Residue replacements in a minibinder for CDAN1-interacting nuclease 1

The target is isoform 2 of CDAN1-interacting nuclease 1, from a vertebrate; the sequence shown may be one domain of it.

Target sequence: MARIILERFLQGHEQTPPSKSVINSMLRDPSQIPDGVLANQVYQCIVNDCCYGPLVDCIKHAIGYEHEVLLRDLLLKKNLSFLDEDQLRAKGYDKTPDFILQVPVAVEGHIIHWIESKASFGDECSHHAYLHGQFWSYWNRFGPGLVIYWYGFIQELDCNRERGILLKASFPTDIVTLCHSTA

Starting binder sequence: QSEAELEARAERYRRALSPFAERYGVSDEELLELLREYAAEHPEHADDVNVFLRAVRLRLRQQ

Computed backbone of the complex, before any changes:
């Protein structure tokens, strides 16, 4: 943004196009820009560019939380009993899945004790990091579980189903409860 | 998808952005421009960003 503003102004106010070196020098030090209004505008754009990374992090965190809210609502609609992260922290747990089912369910023949929500695409690098940092720890402590990558995942990464990690791209439609009859 | 659920979602997004806006001294108008830039780079998040934009636009309209 800052470079575009500076380039457009200089092209409109200079007889010769400015060199790339001159523009880069002005971006490094906006006090070299002869027009004071432009110099301040370029400076403010540079400051805003520095805050974009933190903004992206804030947005991604908020979107992740909203998908956890969505998952909670879906579990409630299915009348599934669960504990969430806040309830588990009140019991003294430090690291937990997003939701732990109080009564396990079956999905495609696989028993599910916990469900994790990832508001991201499941690529190889990210999934490998999650497996070693989170999912195998959840498995060891709470048993087999389900991970939902709401934006999809590379199909080959769903290779640990028999070991207790099931991947889905959406909330399962074929949940089988283990309580067969109420009569 | 209800209007009440959409409004609650917009309020949560507004609250998530407030500490960022204060920390970096970003006005609502500047925040709107940054959110539009984010939406252009992340079309997969378009629906969620539209909820962010709605929350910011409501504050700007009250000025």
């Amino acid at each position: 943004m800052a470079r575009i503003i500076l380039e457009r102004f200089l092209q409109g106010h200079e007889q010769t196009p400015p060199s790339k070196s001159v523009i880069n020098s002005m971006l490094r030090d906006p006090s070299q820009i002869p027009d004071g209004v432009l110099a301040n505008q370029v400076y403010q754009c540079i400051v805003n560019d520095c805050c974009y990374g933190p903004l992206v992090d804030c947005i991604k965190h908020a979107i992740g939380y909203e998908h956890e809210v969505l998952l909670r609502d879906l579990l409630l609609k299915k009348n599934l009993s669960f504990l969430d992260e806040d309830q588990l922290r009140a019991k003294g747990y430090d690291k937990t899945p997003d939701f732990i089912l109080q009564v396990p369910v079956a999905v495609e023949g696989h028993i599910i004790h916990w469900i994790e929500s990832k508001a991201s695409f499941g690529d190889e690098c990210s999934h490998h990091a999650y497996l070693h940092g989170q999912f195998w720890s959840y498995w060891n402590r709470f048993g087999p579980g389900l991970v939902i990558y709401w934006y999809g995942f590379i199909q080959e990464l769903d290779c640990n189903r028999e070991r207790g990690i099931l991947l889905k791209a959406s909330f399962p439609t074929d949940i089988v409860t283990l309580c067969h009859s109420t009569a | 998808q209800s209007e009440a659920e959409l409004e609650a979602r917009a309020e949560r997004y507004r609250r998530a952005l407030s500490p960022f806006a204060e920390r970096y001294g970003v006005s609502d108008e500047e925040l709107l421009e940054l959110l539009r830039e984010y939406a252009a780079e992340h079309p997969e998040h378009a629906d969620d960003v539209n909820v962010f934009l709605r929350a910011v636009r409501l504050r700007l309209r009250q000025q």

Everything below, the structures as well as the verdicts on binding, comes from a computer model's predictions; none of it has been measured in a laboratory.

1. The starting design is the first running best. What happens if binder Y38, in helix 2, becomes glutamine while binder E44, in the loop that follows, becomes aspartate (Y38Q/E44D)? Prediction: the predicted effect is strongly negative, and the running best stays as it is. In the running best, Y38 lies against target Y52, V56 and I59, and its backbone hydrogen-bonds to Y52. E44 only grazes target Y151. With both replacements in place, the model cannot settle on a placement for the binder, so no new contacts can be read. A likely reason is that glutamine, polar and without an aromatic ring, is a poor substitute beside V56 and I59, though the pair cannot be separated here.

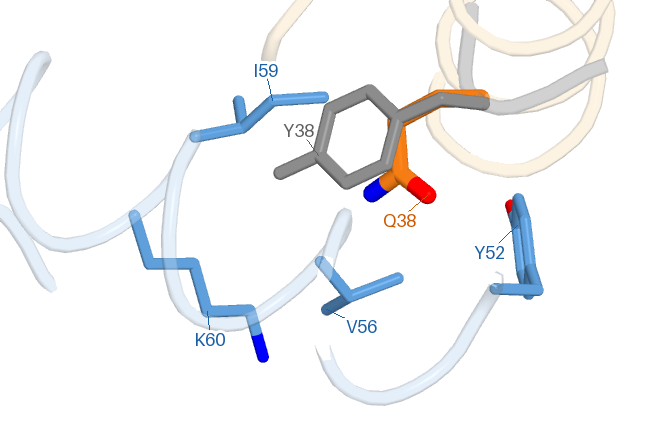
Close-up of Y38Q, with the variant laid onto the earlier design's pose: old side chain gray, new one orange, and target residues Y52, V56, I59 and K60 blue. Each close-up shows one of several predicted models, with close polar atoms joined by dashes; the text goes by what most predictions agree on, which may be fewer bonds.

2. Binder R12 sits in helix 1. Can an uncharged, branched isoleucine take its place (R12I)? Prediction: the predicted effect is strongly negative, so R12 is kept. In the running best, R12 rests against target E66 and forms a salt bridge with it. The model finds no dependable position for the variant. The probable cause is the lost positive charge, since isoleucine has nothing to pair with the negative charge of E66.

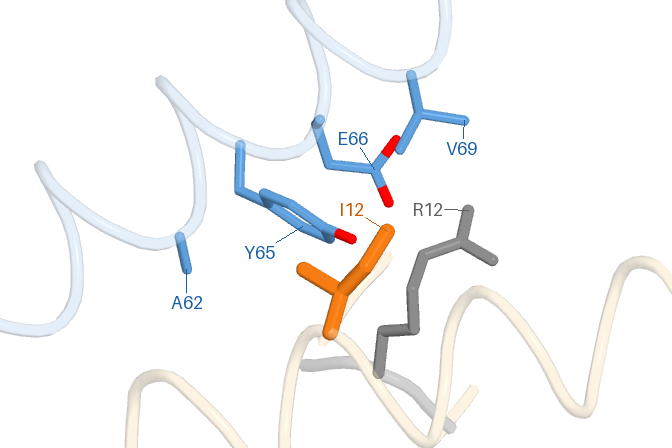
Close-up of R12I, with target residues A62, Y65, E66 and V69.

3. What if the same helix 1 position carries a negative charge instead (R12E)? Prediction: against the running best, the predicted effect is again strongly negative, and the replacement is dropped. The arginine's contact and salt bridge with target E66 are the interactions at stake, and the model offers no trustworthy arrangement in their place. Glutamate would set one negative charge near another, and repulsion between the two probably contributes.

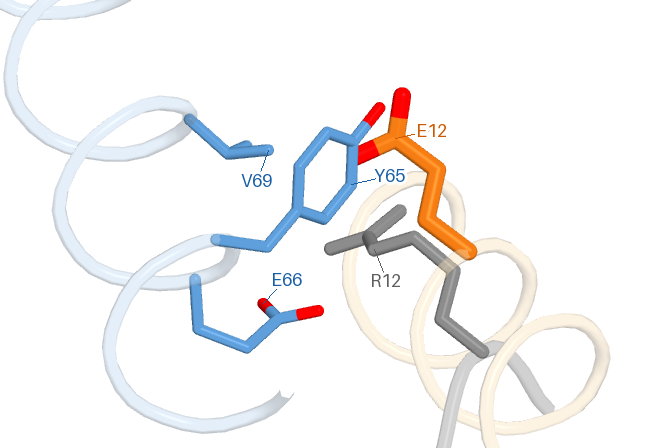
Close-up of R12E, with the variant laid onto the earlier design's pose and target residues Y65, E66 and V69 drawn.

4. Binder H45 lies in the loop between helices 2 and 3. Does a glutamate serve as well there (H45E)? Prediction: the predicted effect is negative, though not among the largest, and the running best is unchanged. H45 touches target I63 and Y151 in the running best. For the variant, the model gives no binding arrangement that can be relied on. One plausible reason is that a negatively charged side chain gains little from a nonpolar neighbor such as I63.

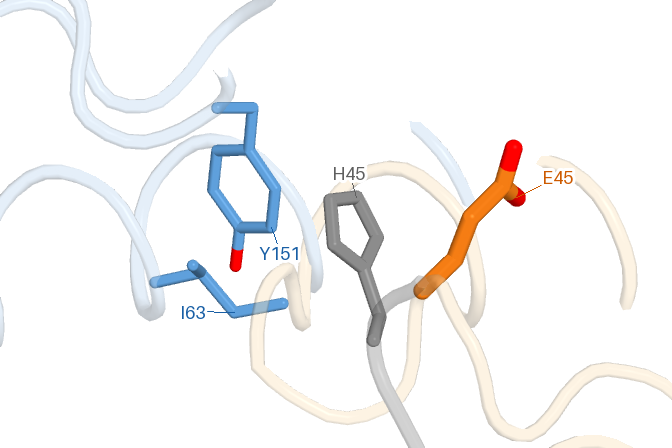
Close-up of H45E, with the variant laid onto the earlier design's pose and target residues I63 and Y151 drawn.

5. Binder F52 is in helix 3. Can a flexible methionine replace its aromatic ring (F52M)? Prediction: the predicted effect is strongly negative, and F52 remains in the running best. There, the phenylalanine sits against target I59. The variant's placement is too uncertain to show what methionine would touch. Both side chains are large and nonpolar, so polarity does not account for the result, and the contacts leave the reason open.

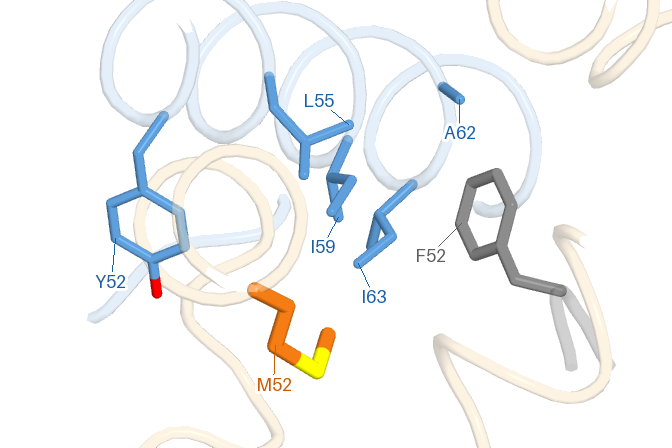
Close-up of F52M, with the variant laid onto the earlier design's pose and target residues Y52, L55, I59, A62 and I63 drawn.

6. How does the design respond when binder L34 in helix 2 becomes isoleucine and binder E44 in the loop becomes aspartate (L34I/E44D)? Prediction: the predicted effect is negative, and neither replacement is carried forward. Position 34 touches target L55 before and after. At position 44, the slight contact with target Y151 disappears, while binder R9 gains a salt bridge with target E66. The shorter aspartate may reach Y151 less well, but with two replacements made together, neither can be blamed on its own.

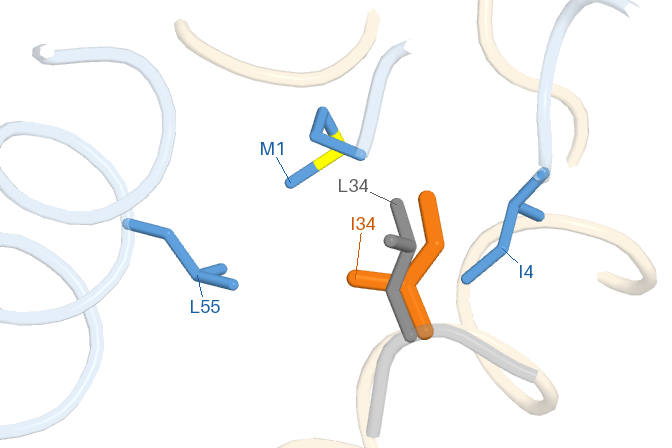
Close-up of L34I, with the old binder laid onto the new pose and target residues M1, I4 and L55 drawn.

7. Binder R9 is in helix 1. Would a bulky aromatic side chain do its job (R9W)? Prediction: the predicted effect is strongly negative, and the running best keeps its arginine. R9 lies against target E66. Once tryptophan is there, the model no longer commits to a way of docking the binder. Tryptophan is large but carries no charge, so the likely loss is a positive side chain beside the negative E66.

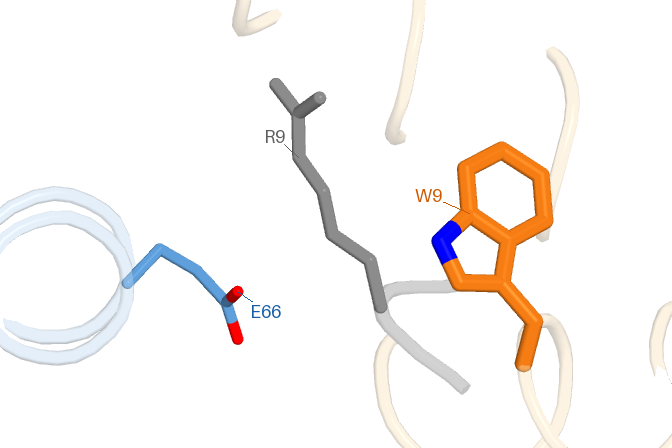
Close-up of R9W, with the variant laid onto the earlier design's pose and target residue E66 drawn.

8. Binder E30, in helix 2, is negatively charged. What does swapping it for a longer, positively charged arginine do (E30R)? Prediction: the predicted effect is positive, and E30R enters the running best. The glutamate had only a fleeting contact with target N48. The arginine lies firmly against N48 and hydrogen-bonds to it. Its greater length probably helps it reach this polar partner.

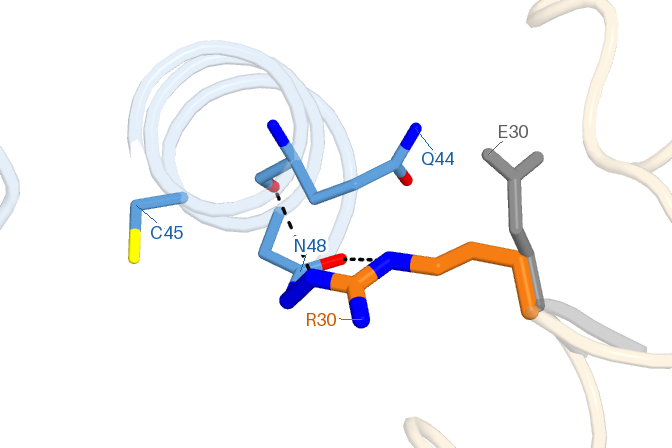
Close-up of E30R, with target residues Q44, C45 and N48.

9. Now two charged positions change together: binder R9 in helix 1 becomes lysine, and binder E37 in helix 2 becomes arginine (R9K/E37R). Is the exchange worthwhile? Prediction: the predicted effect is positive, and both replacements join E30R in the running best. Position 9 still touches target E66, and position 37 still touches target Y52. Lysine keeps a positive charge near E66, which probably makes that exchange tolerable. The listed contacts do not show where the gain comes from, and the two replacements cannot be credited separately.

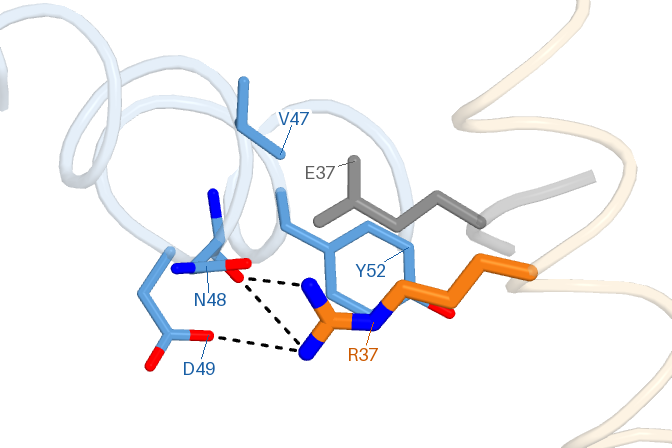
Close-up of E37R, with target residues V47, N48, D49 and Y52.

10. Binder E44, in the loop after helix 2, can lose its charge while keeping nearly the same size. Is glutamine an acceptable stand-in (E44Q)? Prediction: the predicted effect is negative, and E44 stays in the running best. Both side chains lie against target Y151. The variant even adds contacts elsewhere, from binder R12 to target Y65 and from binder R37 to target C50. The contacts therefore do not explain the poorer result. Losing the negative charge is the plain chemical difference, but how it matters is unclear.

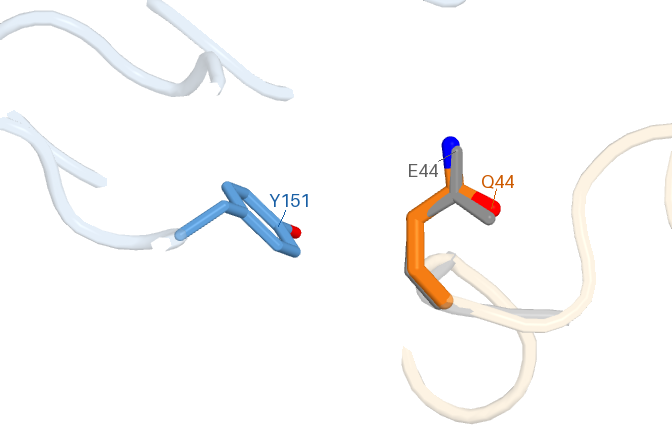
Close-up of E44Q, with the old binder laid onto the new pose and target residue Y151 drawn.

11. The helix 3 replacement F52M returns, this time in a running best that already carries K9, R30 and R37. Does methionine fare the same in these new surroundings? Prediction: the predicted effect is positive, and M52 is carried forward. Phenylalanine and methionine both rest against target I59 and I63. Methionine is nonpolar too, which suits these neighbors, but the unchanged contacts do not reveal why it comes out ahead. Set beside the earlier attempt, the result suggests that the value of this replacement depends on the rest of the binder.

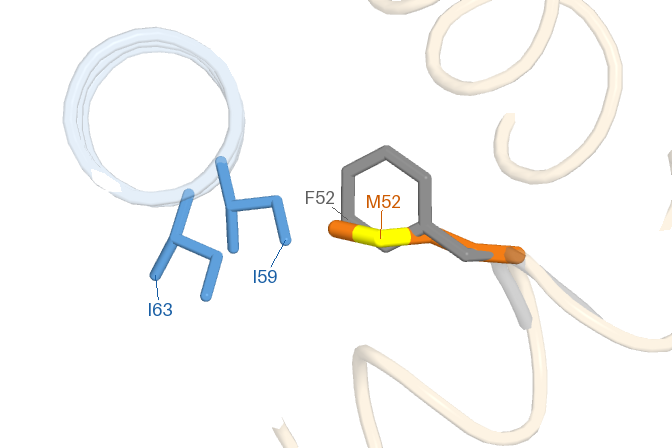
Close-up of F52M, with the old binder laid onto the new pose and target residues I59 and I63 drawn.

12. Binder A39 is in helix 2. What does a much larger nonpolar side chain bring there (A39L)? Prediction: the predicted effect is close to neutral, and the running best keeps its alanine. Neither alanine nor leucine has a lasting contact with the target. That probably explains why the added bulk makes so little difference to predicted binding.

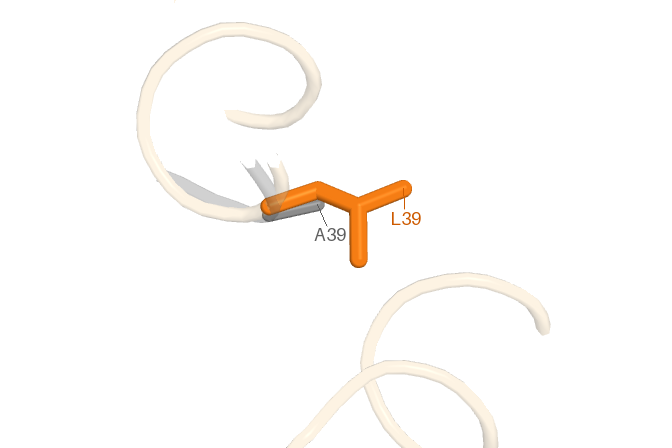
Close-up of A39L, where no target residue is close enough to be drawn.

13. Binder S18, near the end of helix 1, can gain one methyl group and keep its hydroxyl. Does that matter (S18T)? Prediction: the predicted effect is essentially nil, so the running best is left alone. Serine and threonine both lack a steady contact with the target. A small change away from the interface would be expected to have little influence.

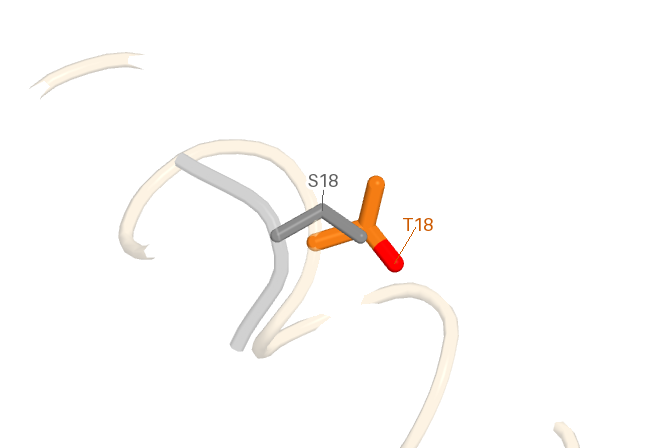
Close-up of S18T, where no target residue is close enough to be drawn.

14. Suppose S18T is combined with a larger side chain at binder A16, also in helix 1 (A16V/S18T). What follows? Prediction: the predicted effect is strongly negative, and both replacements are rejected. A16 lightly meets target C58 and A62, whereas V16 presses more closely on A62. Binder L34 gains a contact with target V47, but binder R37 loses its hydrogen bond to target N48. S18T alone left this same running best about level, so suspicion falls on A16V. The extra bulk may crowd a tight spot.

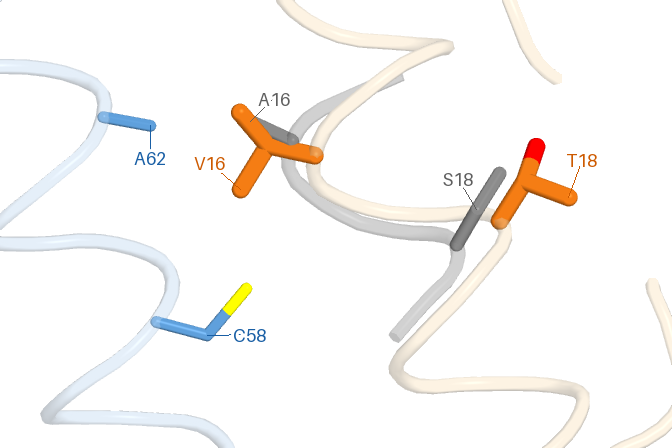
Close-up of A16V and S18T, with target residues C58 and A62.

15. Binder P19 in helix 1 becomes alanine and binder L34 in helix 2 becomes methionine (P19A/L34M). Do they shift the balance? Prediction: the predicted effect is about neutral, and the running best stands. Position 19 has no steady target contact in either form. L34 touches target N48 and L55; M34 touches target C51, Y52 and L55. The binder also sits somewhat differently. Binder F20 gains target C58 and binder L31 gains target L55, but binder E5 comes near the like-charged target D73. Binder R23 loses its hydrogen bond to the backbone of target R28, and binder Y24 loses its contact and backbone hydrogen bond with target Y43. These gains and losses may roughly cancel.

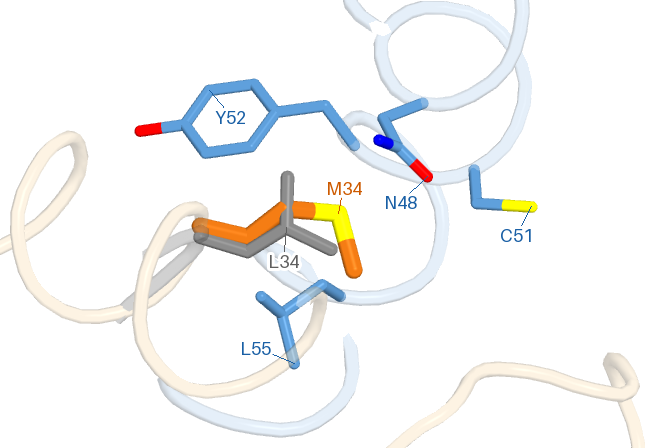
Close-up of L34M, with the old binder laid onto the new pose and target residues N48, C51, Y52 and L55 drawn.

16. Binder Y13 is an aromatic residue in helix 1. Can a negatively charged glutamate replace it (Y13E)? Prediction: the predicted effect is strongly negative, and Y13 is retained in the running best. The tyrosine lies against target A62, I63 and E66. With glutamate, the model yields no binding arrangement worth interpreting. The change removes an aromatic ring from beside nonpolar residues and brings a negative charge towards E66, either of which could plausibly hurt.

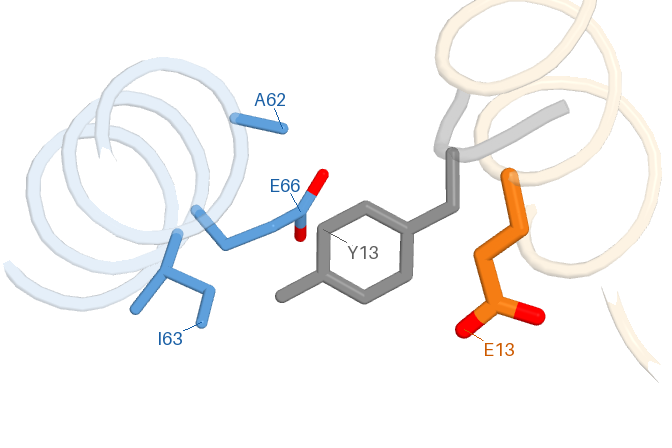
Close-up of Y13E, with the variant laid onto the earlier design's pose and target residues A62, I63 and E66 drawn.

17. Binder R12, in helix 1, is open to one more kind of side chain: a large aromatic one with a hydroxyl (R12Y). Is size enough here? Prediction: the predicted effect is strongly negative, and the arginine stays. In the running best, R12 touches target Y65 and E66 and holds a salt bridge with E66. The model loses its grip on where the tyrosine variant binds. Tyrosine offers bulk but no positive charge, which is the likely shortfall.

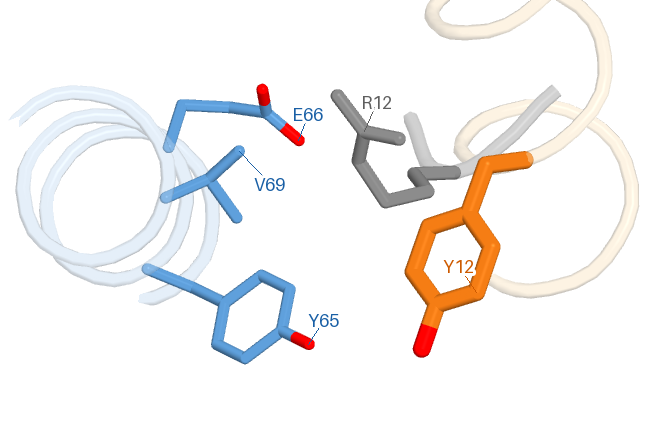
Close-up of R12Y, with the variant laid onto the earlier design's pose and target residues Y65, E66 and V69 drawn.

The overall best is the running best that emerged with F52M. It differs from the starting design by R9K, E30R, E37R and F52M, and its predicted improvement over that design is large. The model is confident in how it places this binder.

Final binder sequence: QSEAELEAKAERYRRALSPFAERYGVSDERLLELLRRYAAEHPEHADDVNVMLRAVRLRLRQQ

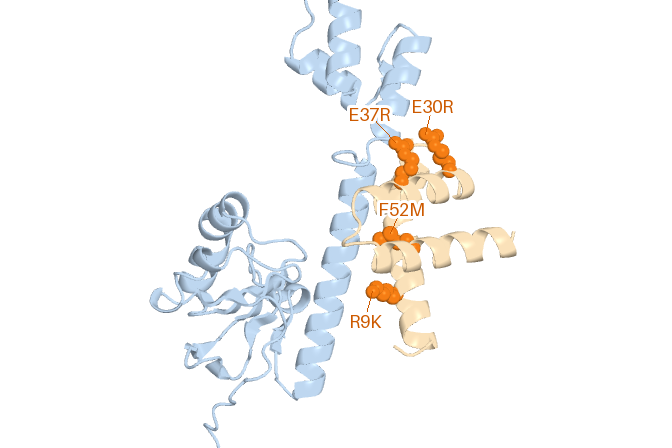
The whole final complex, target pale blue and binder pale orange, with the side chains that differ from the start shown as orange spheres.

What this target wants from a binder

The predictions favor positive charge in helix 1 facing target E66. Binder position 12 should stay arginine: isoleucine, glutamate and tyrosine all fare much worse there. Position 9 accepts lysine as part of a favorable pair, while tryptophan does badly. Beside them, Y13 suits the surface formed by target A62, I63 and E66, and glutamate does not. Position 16 is best kept small, although the evidence against valine comes from a pair.

In helix 2, R30 is the clearest gain, with predicted hydrogen bonds to target Q44 and N48 in the final design. R37 also hydrogen-bonds to N48 there, but its benefit was seen only together with R9K. Nonpolar contact matters in this helix too. L34 lies near target L55, where methionine roughly holds level in a pair and isoleucine belongs to a pair that loses. Y38 meets target V56 and I59, and its exchange for glutamine, made alongside E44D, is strongly unfavorable.

In the loop, the predictions favor keeping H45 near target I63 and Y151 rather than placing glutamate there. They also favor E44 over glutamine, for reasons the contacts do not show. In helix 3, position 52 needs a nonpolar side chain against target I59 and I63, but the choice between phenylalanine and methionine depends on the rest of the binder. Positions 18 and 39, which do not touch the target, offer little to gain. Above all, avoid negative charge near E66 and the loss of the positive charge that answers it.